# Fitting an antibody to a strand and an acidic loop

How can one binding surface satisfy backbone hydrogen-bonding groups, greasy side chains and a pair of neighbouring aspartates? That is the problem posed by this site on a DUF4174 domain-containing protein from Mariniradius. Covering the hydrocarbon pushes water away, but any polar group covered along with it needs a new partner.

Target sequence: MQWKNRVVVYFPEKGKSLEAKGLEEEMAELKLVWFNLDNDLKTNYPKPIHPDFVHSLKGKFDDVSPGSWVLLGLDGGIKLSGRGDPDWKLIFSTINSMPMRRAETKREIYF

Starting antibody Fv: VH: EVQLVQSGAEVKKPGASVKVSCKASGYSFTAYFIYWVRQAPGQGLEWIGEIATQDGSTNFNEKFKSRATLTVDTSTSTAYLELSSLRSEDTAVYYCARYPVPDYWGQGTLVTVSS VL: DIQMTQSPSSLSASVGDRVTITCKASQNIDKYLAWFQQKPGKAPKGLIRSASRLESGVPSRFSGSGSGTDFTLTISSLQPEDFATYYCQQKYKLPWTFGQGTKVEIK

The predicted pose of the binder on its target:
Amino acid sequence: MQWKNRVVVYFPEKGKSLEAKGLEEEMAELKLVWFNLDNDLKTNYPKPIHPDFVHSLKGKFDDVSPGSWVLLGLDGGIKLSGRGDPDWKLIFSTINSMPMRRAETKREIYF
Amino acid sequence: EVQLVQSGAEVKKPGASVKVSCKASGYSFTAYFIYWVRQAPGQGLEWIGEIATQDGSTNFNEKFKSRATLTVDTSTSTAYLELSSLRSEDTAVYYCARYPVPDYWGQGTLVTVSS
Amino acid sequence: DIQMTQSPSSLSASVGDRVTITCKASQNIDKYLAWFQQKPGKAPKGLIRSASRLESGVPSRFSGSGSGTDFTLTISSLQPEDFATYYCQQKYKLPWTFGQGTKVEIK
């Protein structure tokens, strides 16, 4: 599976949901998708998601405490991690500071 | 290329404090979290707590919460564990580790607490 | 706290042997279990996460299985570099707790 997006993965606390309202244009410009790893998977990714993908993410990041989030770059590498609600301003500024050379050196992302 | 290099061994008396450093290199410091684990001589491993390097927020094992302080200095890419009111039972090797995947560990810091 | 109990506490084995180590949790931890290898004077090294997922670079002779409360680490054909102490750790509920360890020694 090849990944052409930057990804935010949110590991929710009970009773919490990822808040991303009003950011759709900026996310599309940055090729940024998010996944809220609740029992009911929520995402802005436009295509169906195989259940094995969710299981694989949870297994890969099994040491990430609830109420945390991770930013993955186009190469699938972790670029930023944080707690609480995703800090979208920080996430956007982090993405925008990445060298153009990273965009030229794509890596296959396995989920 | 990813390295976590810890400060050297310490000898302390009961009631003193110790501050162990963990300097990270080879990666973006704020991309990952840091956790701390200790190992008493001949014993197993004990998780002390963790810190989000981006904003300094922490989670602690309740056993240590009243005596342990975790901090980071993002300008030097260094995490710190301070443990106060030391007792002989605190004699251990203290490790830092970064997470999530893949995890890398520091080399350990022996802290000896003796009268 | 969730208690993790390993069996055996030590074992002696020869190169080429199949080695099995078990870990029991005091309550259901789903698949949130990791295995670590530690050699004398060294930091632990992650082998397995989520009960059965091998860490990057870990030889395929290592495997993990189990869910709920009963977990197993298997080394299918023991190599000289595998003589070490092995720890399980649960990642289900704070505080993250470790088993007491299993020392694997040369026979």

All structures and binding outcomes here are computed predictions, not laboratory measurements. Residues are numbered sequentially along each chain, and antibody residues are marked VH or VL. Each candidate is compared with the template, the best design so far.

## VH T30I and VL Y32F

What happens to binding with VH T30I and VL Y32F?

Prediction: Binding stays about the same, and the template is kept.

VH Ile30 rests against target Leu80, but the backbone hydrogen bond from this position to target Ser81 is lost. VL Phe32 touches target Asp62 as the tyrosine does, suggesting that the hydroxyl matters little in this pose.

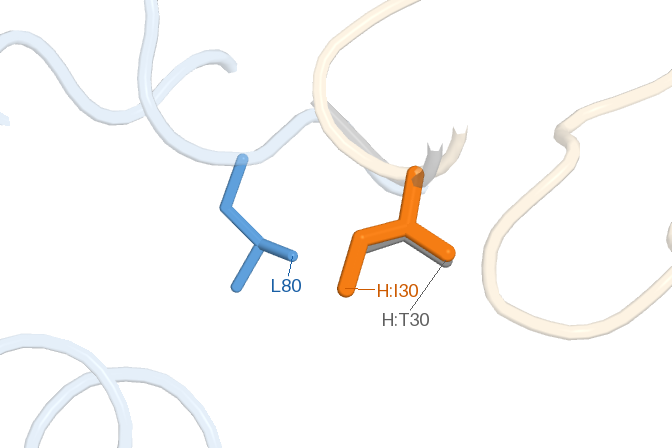
VH T30I beside target Leu80, with the old side chain gray, the new one orange and the target blue. Throughout, dashed lines are the polar contacts of just the one model drawn; a bond that most other predictions lack is treated as absent in the text.

## VH A31G/T58D

Is VH A31G/T58D expected to gain affinity?

Prediction: Yes, affinity improves, and this candidate becomes the template.

VH Gly31 gives up alanine's contacts with target Ile78 and Lys79 but keeps its backbone hydrogen bonds to target Ser81. VH Thr58 only grazes target Arg83, and its replacement has no lasting contact. The pose shifts: VH Tyr99 gains a hydrogen bond to the backbone of target Ser65, while VH Thr30 and VH Glu50 lose hydrogen bonds. Removing the methyl may let the antibody settle differently, though neither mutation can be credited alone.

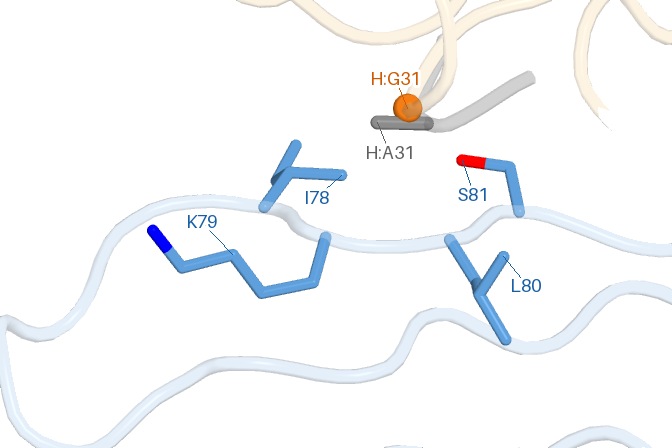
VH A31G with target Ile78, Lys79, Leu80 and Ser81.

## VH G31E

Does VH G31E sacrifice predicted binding strength?

Prediction: Yes, a great deal of it, so the template keeps glycine.

VH Gly31 holds target Ser81 through its backbone, whereas the glutamate candidate cannot be placed reliably. A long, charged side chain plausibly fits poorly where the backbone comes so close to the target strand.

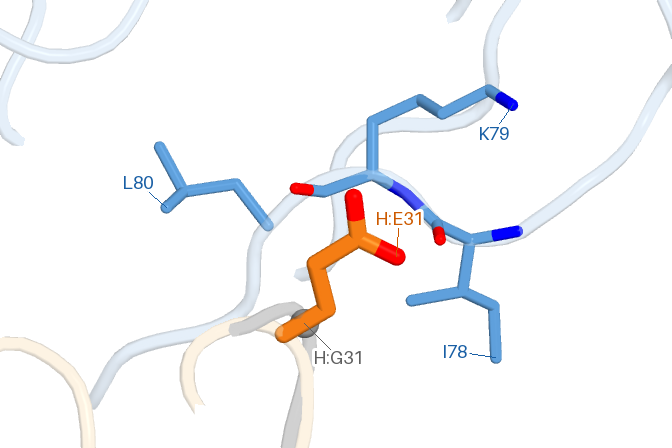
VH G31E with target Ile78, Lys79 and Leu80.

## VH Q54L

Should VH Q54L count as a gain-of-binding mutation?

Prediction: No, it is about neutral and is not carried forward.

VH Gln54 lies against target Leu80, and leucine reaches target Leu90 as well. Extra hydrophobic contact at this spot apparently buys little.

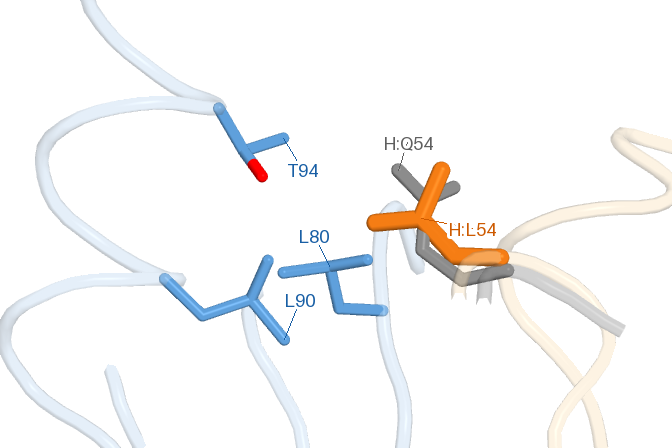
VH Q54L with target Leu80, Leu90 and Thr94.

## VH Q54K

Where does VH Q54K fall in the predictions: stronger binder, weaker binder or no change?

Prediction: Stronger binder, and the new template.

VH Lys54 keeps the contact with target Leu80. Elsewhere, VL Lys91 gains a salt bridge to target Asp63, while VH Tyr99 and VL Tyr32 lose touch with target Val64. Lysine's charge may ease repulsion between neighbouring VH Asp55 and target Asp87, but its own contacts do not explain the gain.

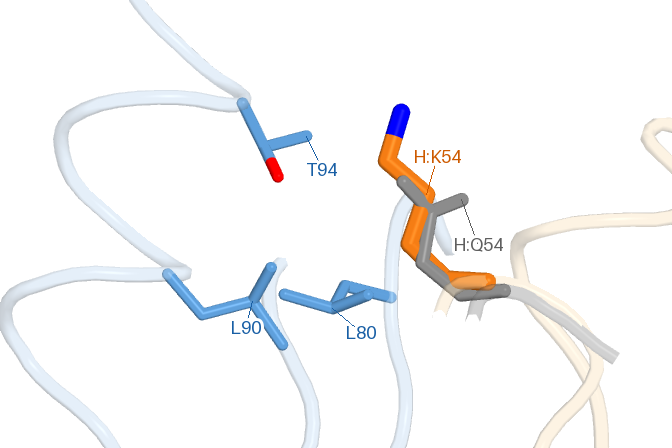
VH Q54K with target Leu80, Leu90 and Thr94.

## VL Y32D

In what direction, if any, does VL Y32D move binding?

Prediction: Sharply downward, so tyrosine stays.

In the template, VL Tyr32 leans on target Asp63 and Pro66. With aspartate, no dependable binding arrangement emerges. Losing the ring while bringing negative charge to an acidic loop is a likely cause.

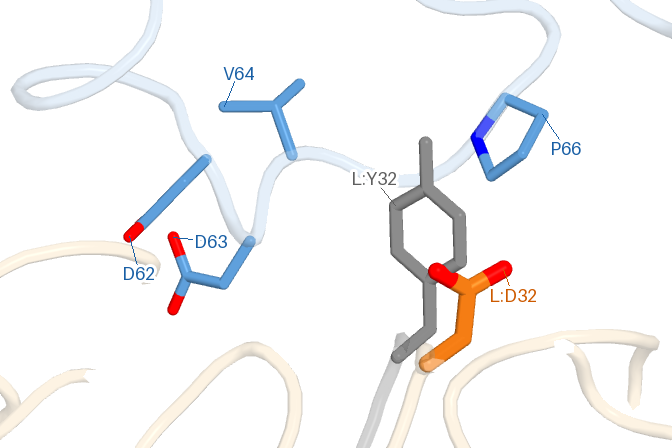
VL Y32D laid onto the template's pose, with target Asp62, Asp63, Val64 and Pro66.

## VL Y92M

Suppose VL Y92M is introduced: what happens to binding?

Prediction: Binding stays roughly put, as does the template.

VL Tyr92 sits against target Pro66, while methionine only brushes target Ser65 and Pro66. This ring contact seems dispensable, at least with methionine in its place.

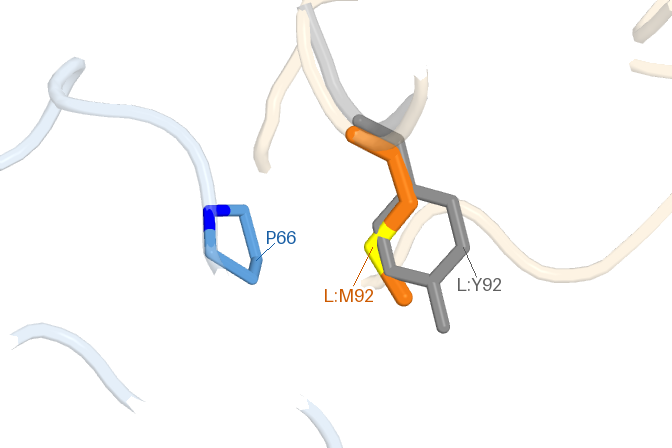
VL Y92M with target Pro66.

## VH F33S and VL Y32M

Are VH F33S and VL Y32M together expected to raise affinity?

Prediction: No, they reduce affinity, and both are dropped.

VH Phe33 covers target Ser81, Gly82 and Arg83, whereas serine scarcely reaches the first of these. VL Met32 keeps tyrosine's contacts with target Asp63 and Pro66 and adds target Val64. Uncovering the strand looks costly, but either mutation could contribute.

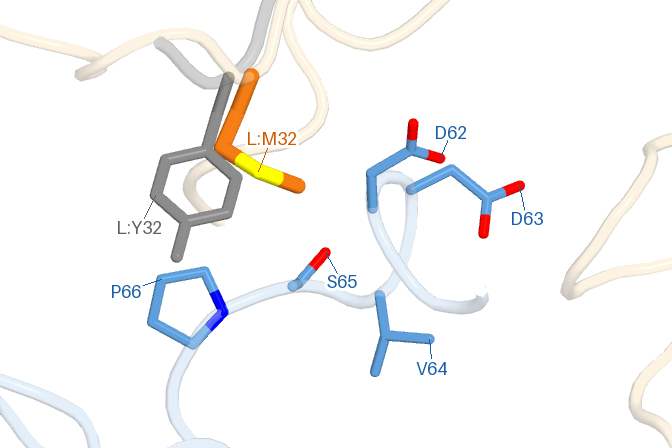
VL Y32M with the target loop from Asp62 to Pro66.

## VH G31Q/F33Y

Does VH G31Q/F33Y give up modelled binding strength?

Prediction: Yes, the loss is large, and the template stands.

The template meets the target strand around Ser81 with both the VH Gly31 backbone and the VH Phe33 ring. The candidate has no trustworthy pose to compare. Glutamine may crowd the strand, as suspected for glutamate, although the added hydroxyl on VH Tyr33 could also interfere.

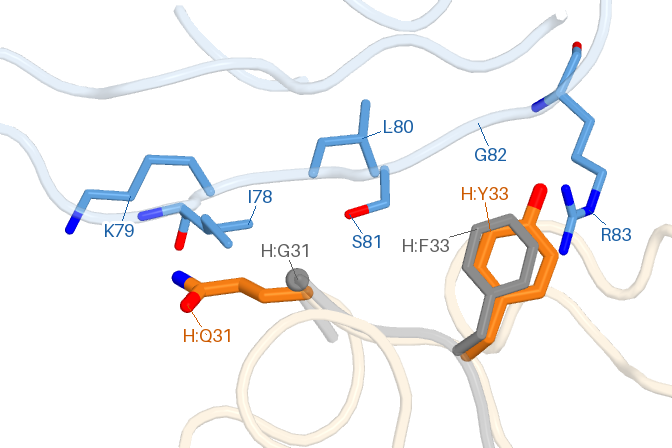
VH G31Q/F33Y with target residues Ile78 through Arg83.

## VL Y32N

Should VL Y32N be considered a gain-of-binding mutation?

Prediction: No, it loses binding and is set aside.

VL Asn32 retains the contact with target Pro66 but not with target Asp63, which VH Val101 now touches. The loss is milder than with aspartate, consistent with one penalty for removing the ring and another for adding negative charge.

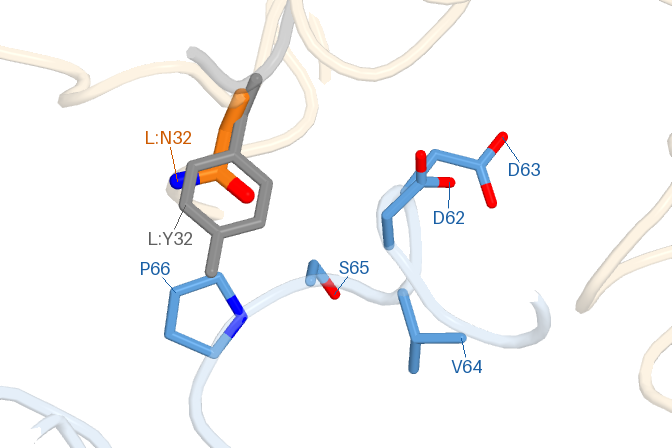
VL Y32N with the target loop from Asp62 to Pro66.

## VH Y99T

Which predicted bin fits VH Y99T: stronger binder, weaker binder or no change?

Prediction: A much weaker binder, leaving the template as it is.

VH Tyr99 hydrogen-bonds to the backbone of target Asp63 and to both backbone and side chain of target Ser65. Threonine merely touches target Asp63. The pose shifts, and although some new contacts form, VH Lys54 leaves target Leu80 and VL Tyr32 leaves target Pro66. Threonine has a hydroxyl too, but probably lacks the reach to use it here.

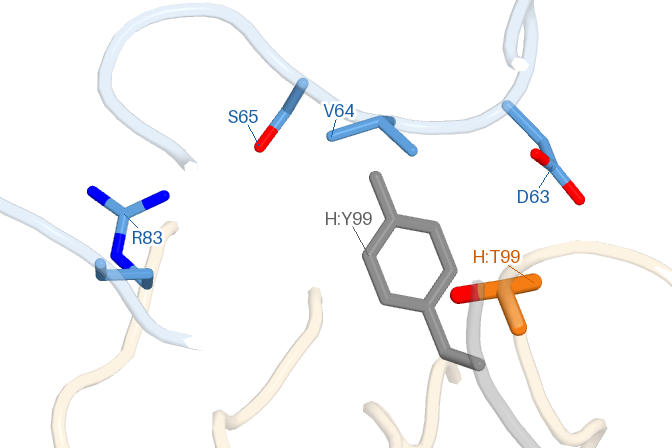
VH Y99T with target Asp63, Val64, Ser65 and Arg83.

## VL Y92Q/L94M

Which way, if any, does VL Y92Q/L94M push binding?

Prediction: Steeply downward, and neither mutation is kept.

VL Gln92 loses most of tyrosine's contact with target Pro66, while VL Met94 meets target Arg83 more fully than leucine does. The salt bridge from VL Lys91 to target Asp63 disappears. These modest changes do not readily explain so large a drop, especially as VL Y92M loosens the same proline contact harmlessly.

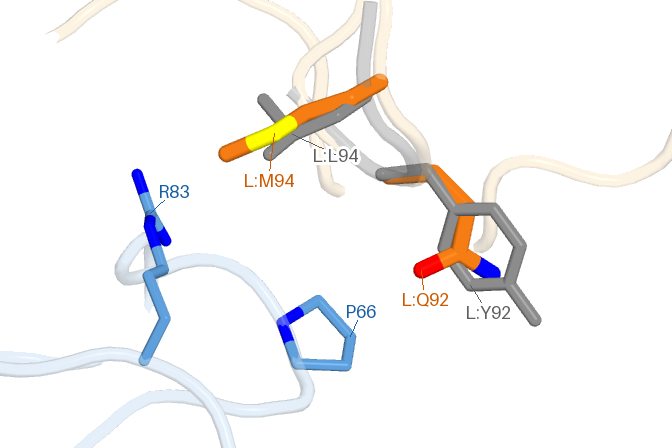
VL Y92Q/L94M with target Pro66 and Arg83.

## VH P100T

What happens to binding when VH P100T goes in?

Prediction: Binding decreases greatly, so proline remains.

VH Pro100 only skims target Val64, Val70, Ile78 and Ser81, yet with threonine the antibody's placement becomes uncertain. Proline restricts the backbone, so its job may be to shape the CDR-H3 loop and aim neighbouring VH Tyr99.

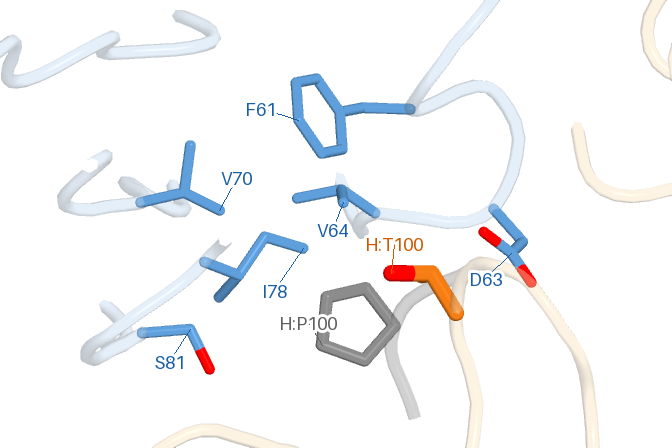
VH P100T with target Phe61, Asp63, Val64, Val70, Ile78 and Ser81.

## VH P102G

Is VH P102G expected to be a gain-of-affinity mutation?

Prediction: Yes, affinity improves, and the candidate takes over as template.

VH Pro102 has no persistent target contact, and proline has no backbone NH to donate. With glycine there, the backbones of both VH Gly102 and VH Val101 hydrogen-bond to target Asp63, and VH Pro100 settles against target Val64. The new NH and added flexibility probably let the loop cradle the aspartate, outweighing the loss of its salt bridge with VL Lys91.

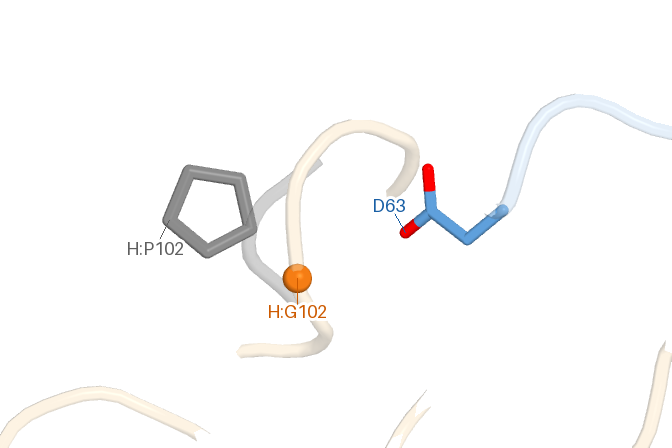
VH P102G with target Asp63.

## VH Y99P and VL R53Y

Do VH Y99P and VL R53Y sacrifice predicted binding strength?

Prediction: Yes, heavily, and the template is unchanged.

Proline cannot reproduce the side-chain hydrogen bonds of VH Tyr99. VL Arg53 bonds to the backbone of target Gly59 and forms a salt bridge with target Asp62, a charge pairing tyrosine cannot make. No convincing complex emerges, and the two effects cannot be separated.

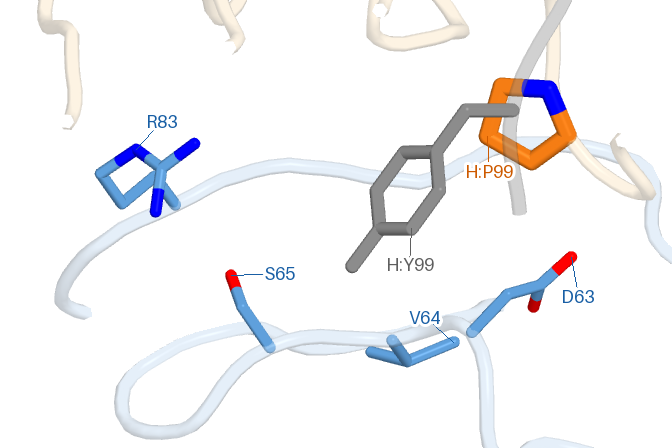
VH Y99P with target Asp63, Val64, Ser65 and Arg83.

## The design with VH A31G/Q54K/T58D/P102G

The best design overall carries VH A31G/Q54K/T58D/P102G with VL unchanged. It is predicted to bind far better than the starting antibody, and its interface is modelled with confidence.

Final sequence: VH: EVQLVQSGAEVKKPGASVKVSCKASGYSFTGYFIYWVRQAPGQGLEWIGEIATKDGSDNFNEKFKSRATLTVDTSTSTAYLELSSLRSEDTAVYYCARYPVGDYWGQGTLVTVSS VL: DIQMTQSPSSLSASVGDRVTITCKASQNIDKYLAWFQQKPGKAPKGLIRSASRLESGVPSRFSGSGSGTDFTLTISSLQPEDFATYYCQQKYKLPWTFGQGTKVEIK

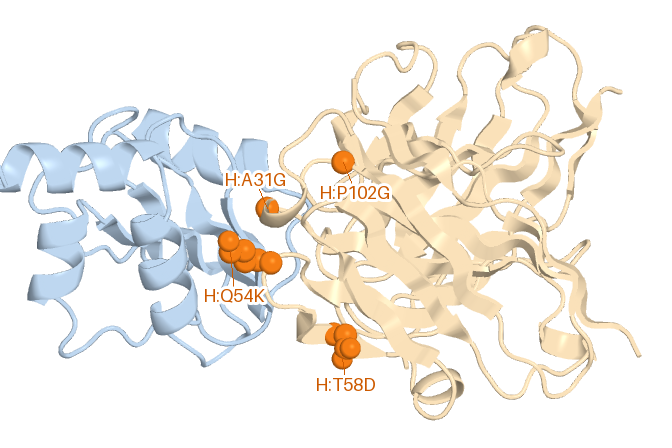
The whole final complex, with the target pale blue, the antibody pale orange and side chains that differ from the start as orange spheres.

## What this target wants

Along the target strand, the predictions favor a very small residue at VH position 31, whose backbone bonds to target Ser81, and keeping VH Phe33 across target Ser81 to Arg83. VH Glu50 pairs with that arginine. Beside target Leu80, lysine does better at VH position 54 than glutamine or leucine.

At the acidic loop, they favor hydrogen-bond donors and positive charge. VH Tyr99 reaches target Asp63 and Ser65, VH Pro100 probably holds CDR-H3 in shape, and VH Gly102 offers its backbone to target Asp63. VL Arg49 and VL Arg53 pair with target Asp62, while an aromatic ring at VL position 32 covers target Pro66.

The predictions argue against long side chains at VH position 31, small polar or especially acidic ones at VL position 32, and giving up VH Tyr99 or VH Pro100. Contact alone is a poor guide to what can change: both CDR-H3 prolines make little or no contact in the template where they are tested, yet the predictions favor keeping VH Pro100 and replacing VH Pro102 with glycine.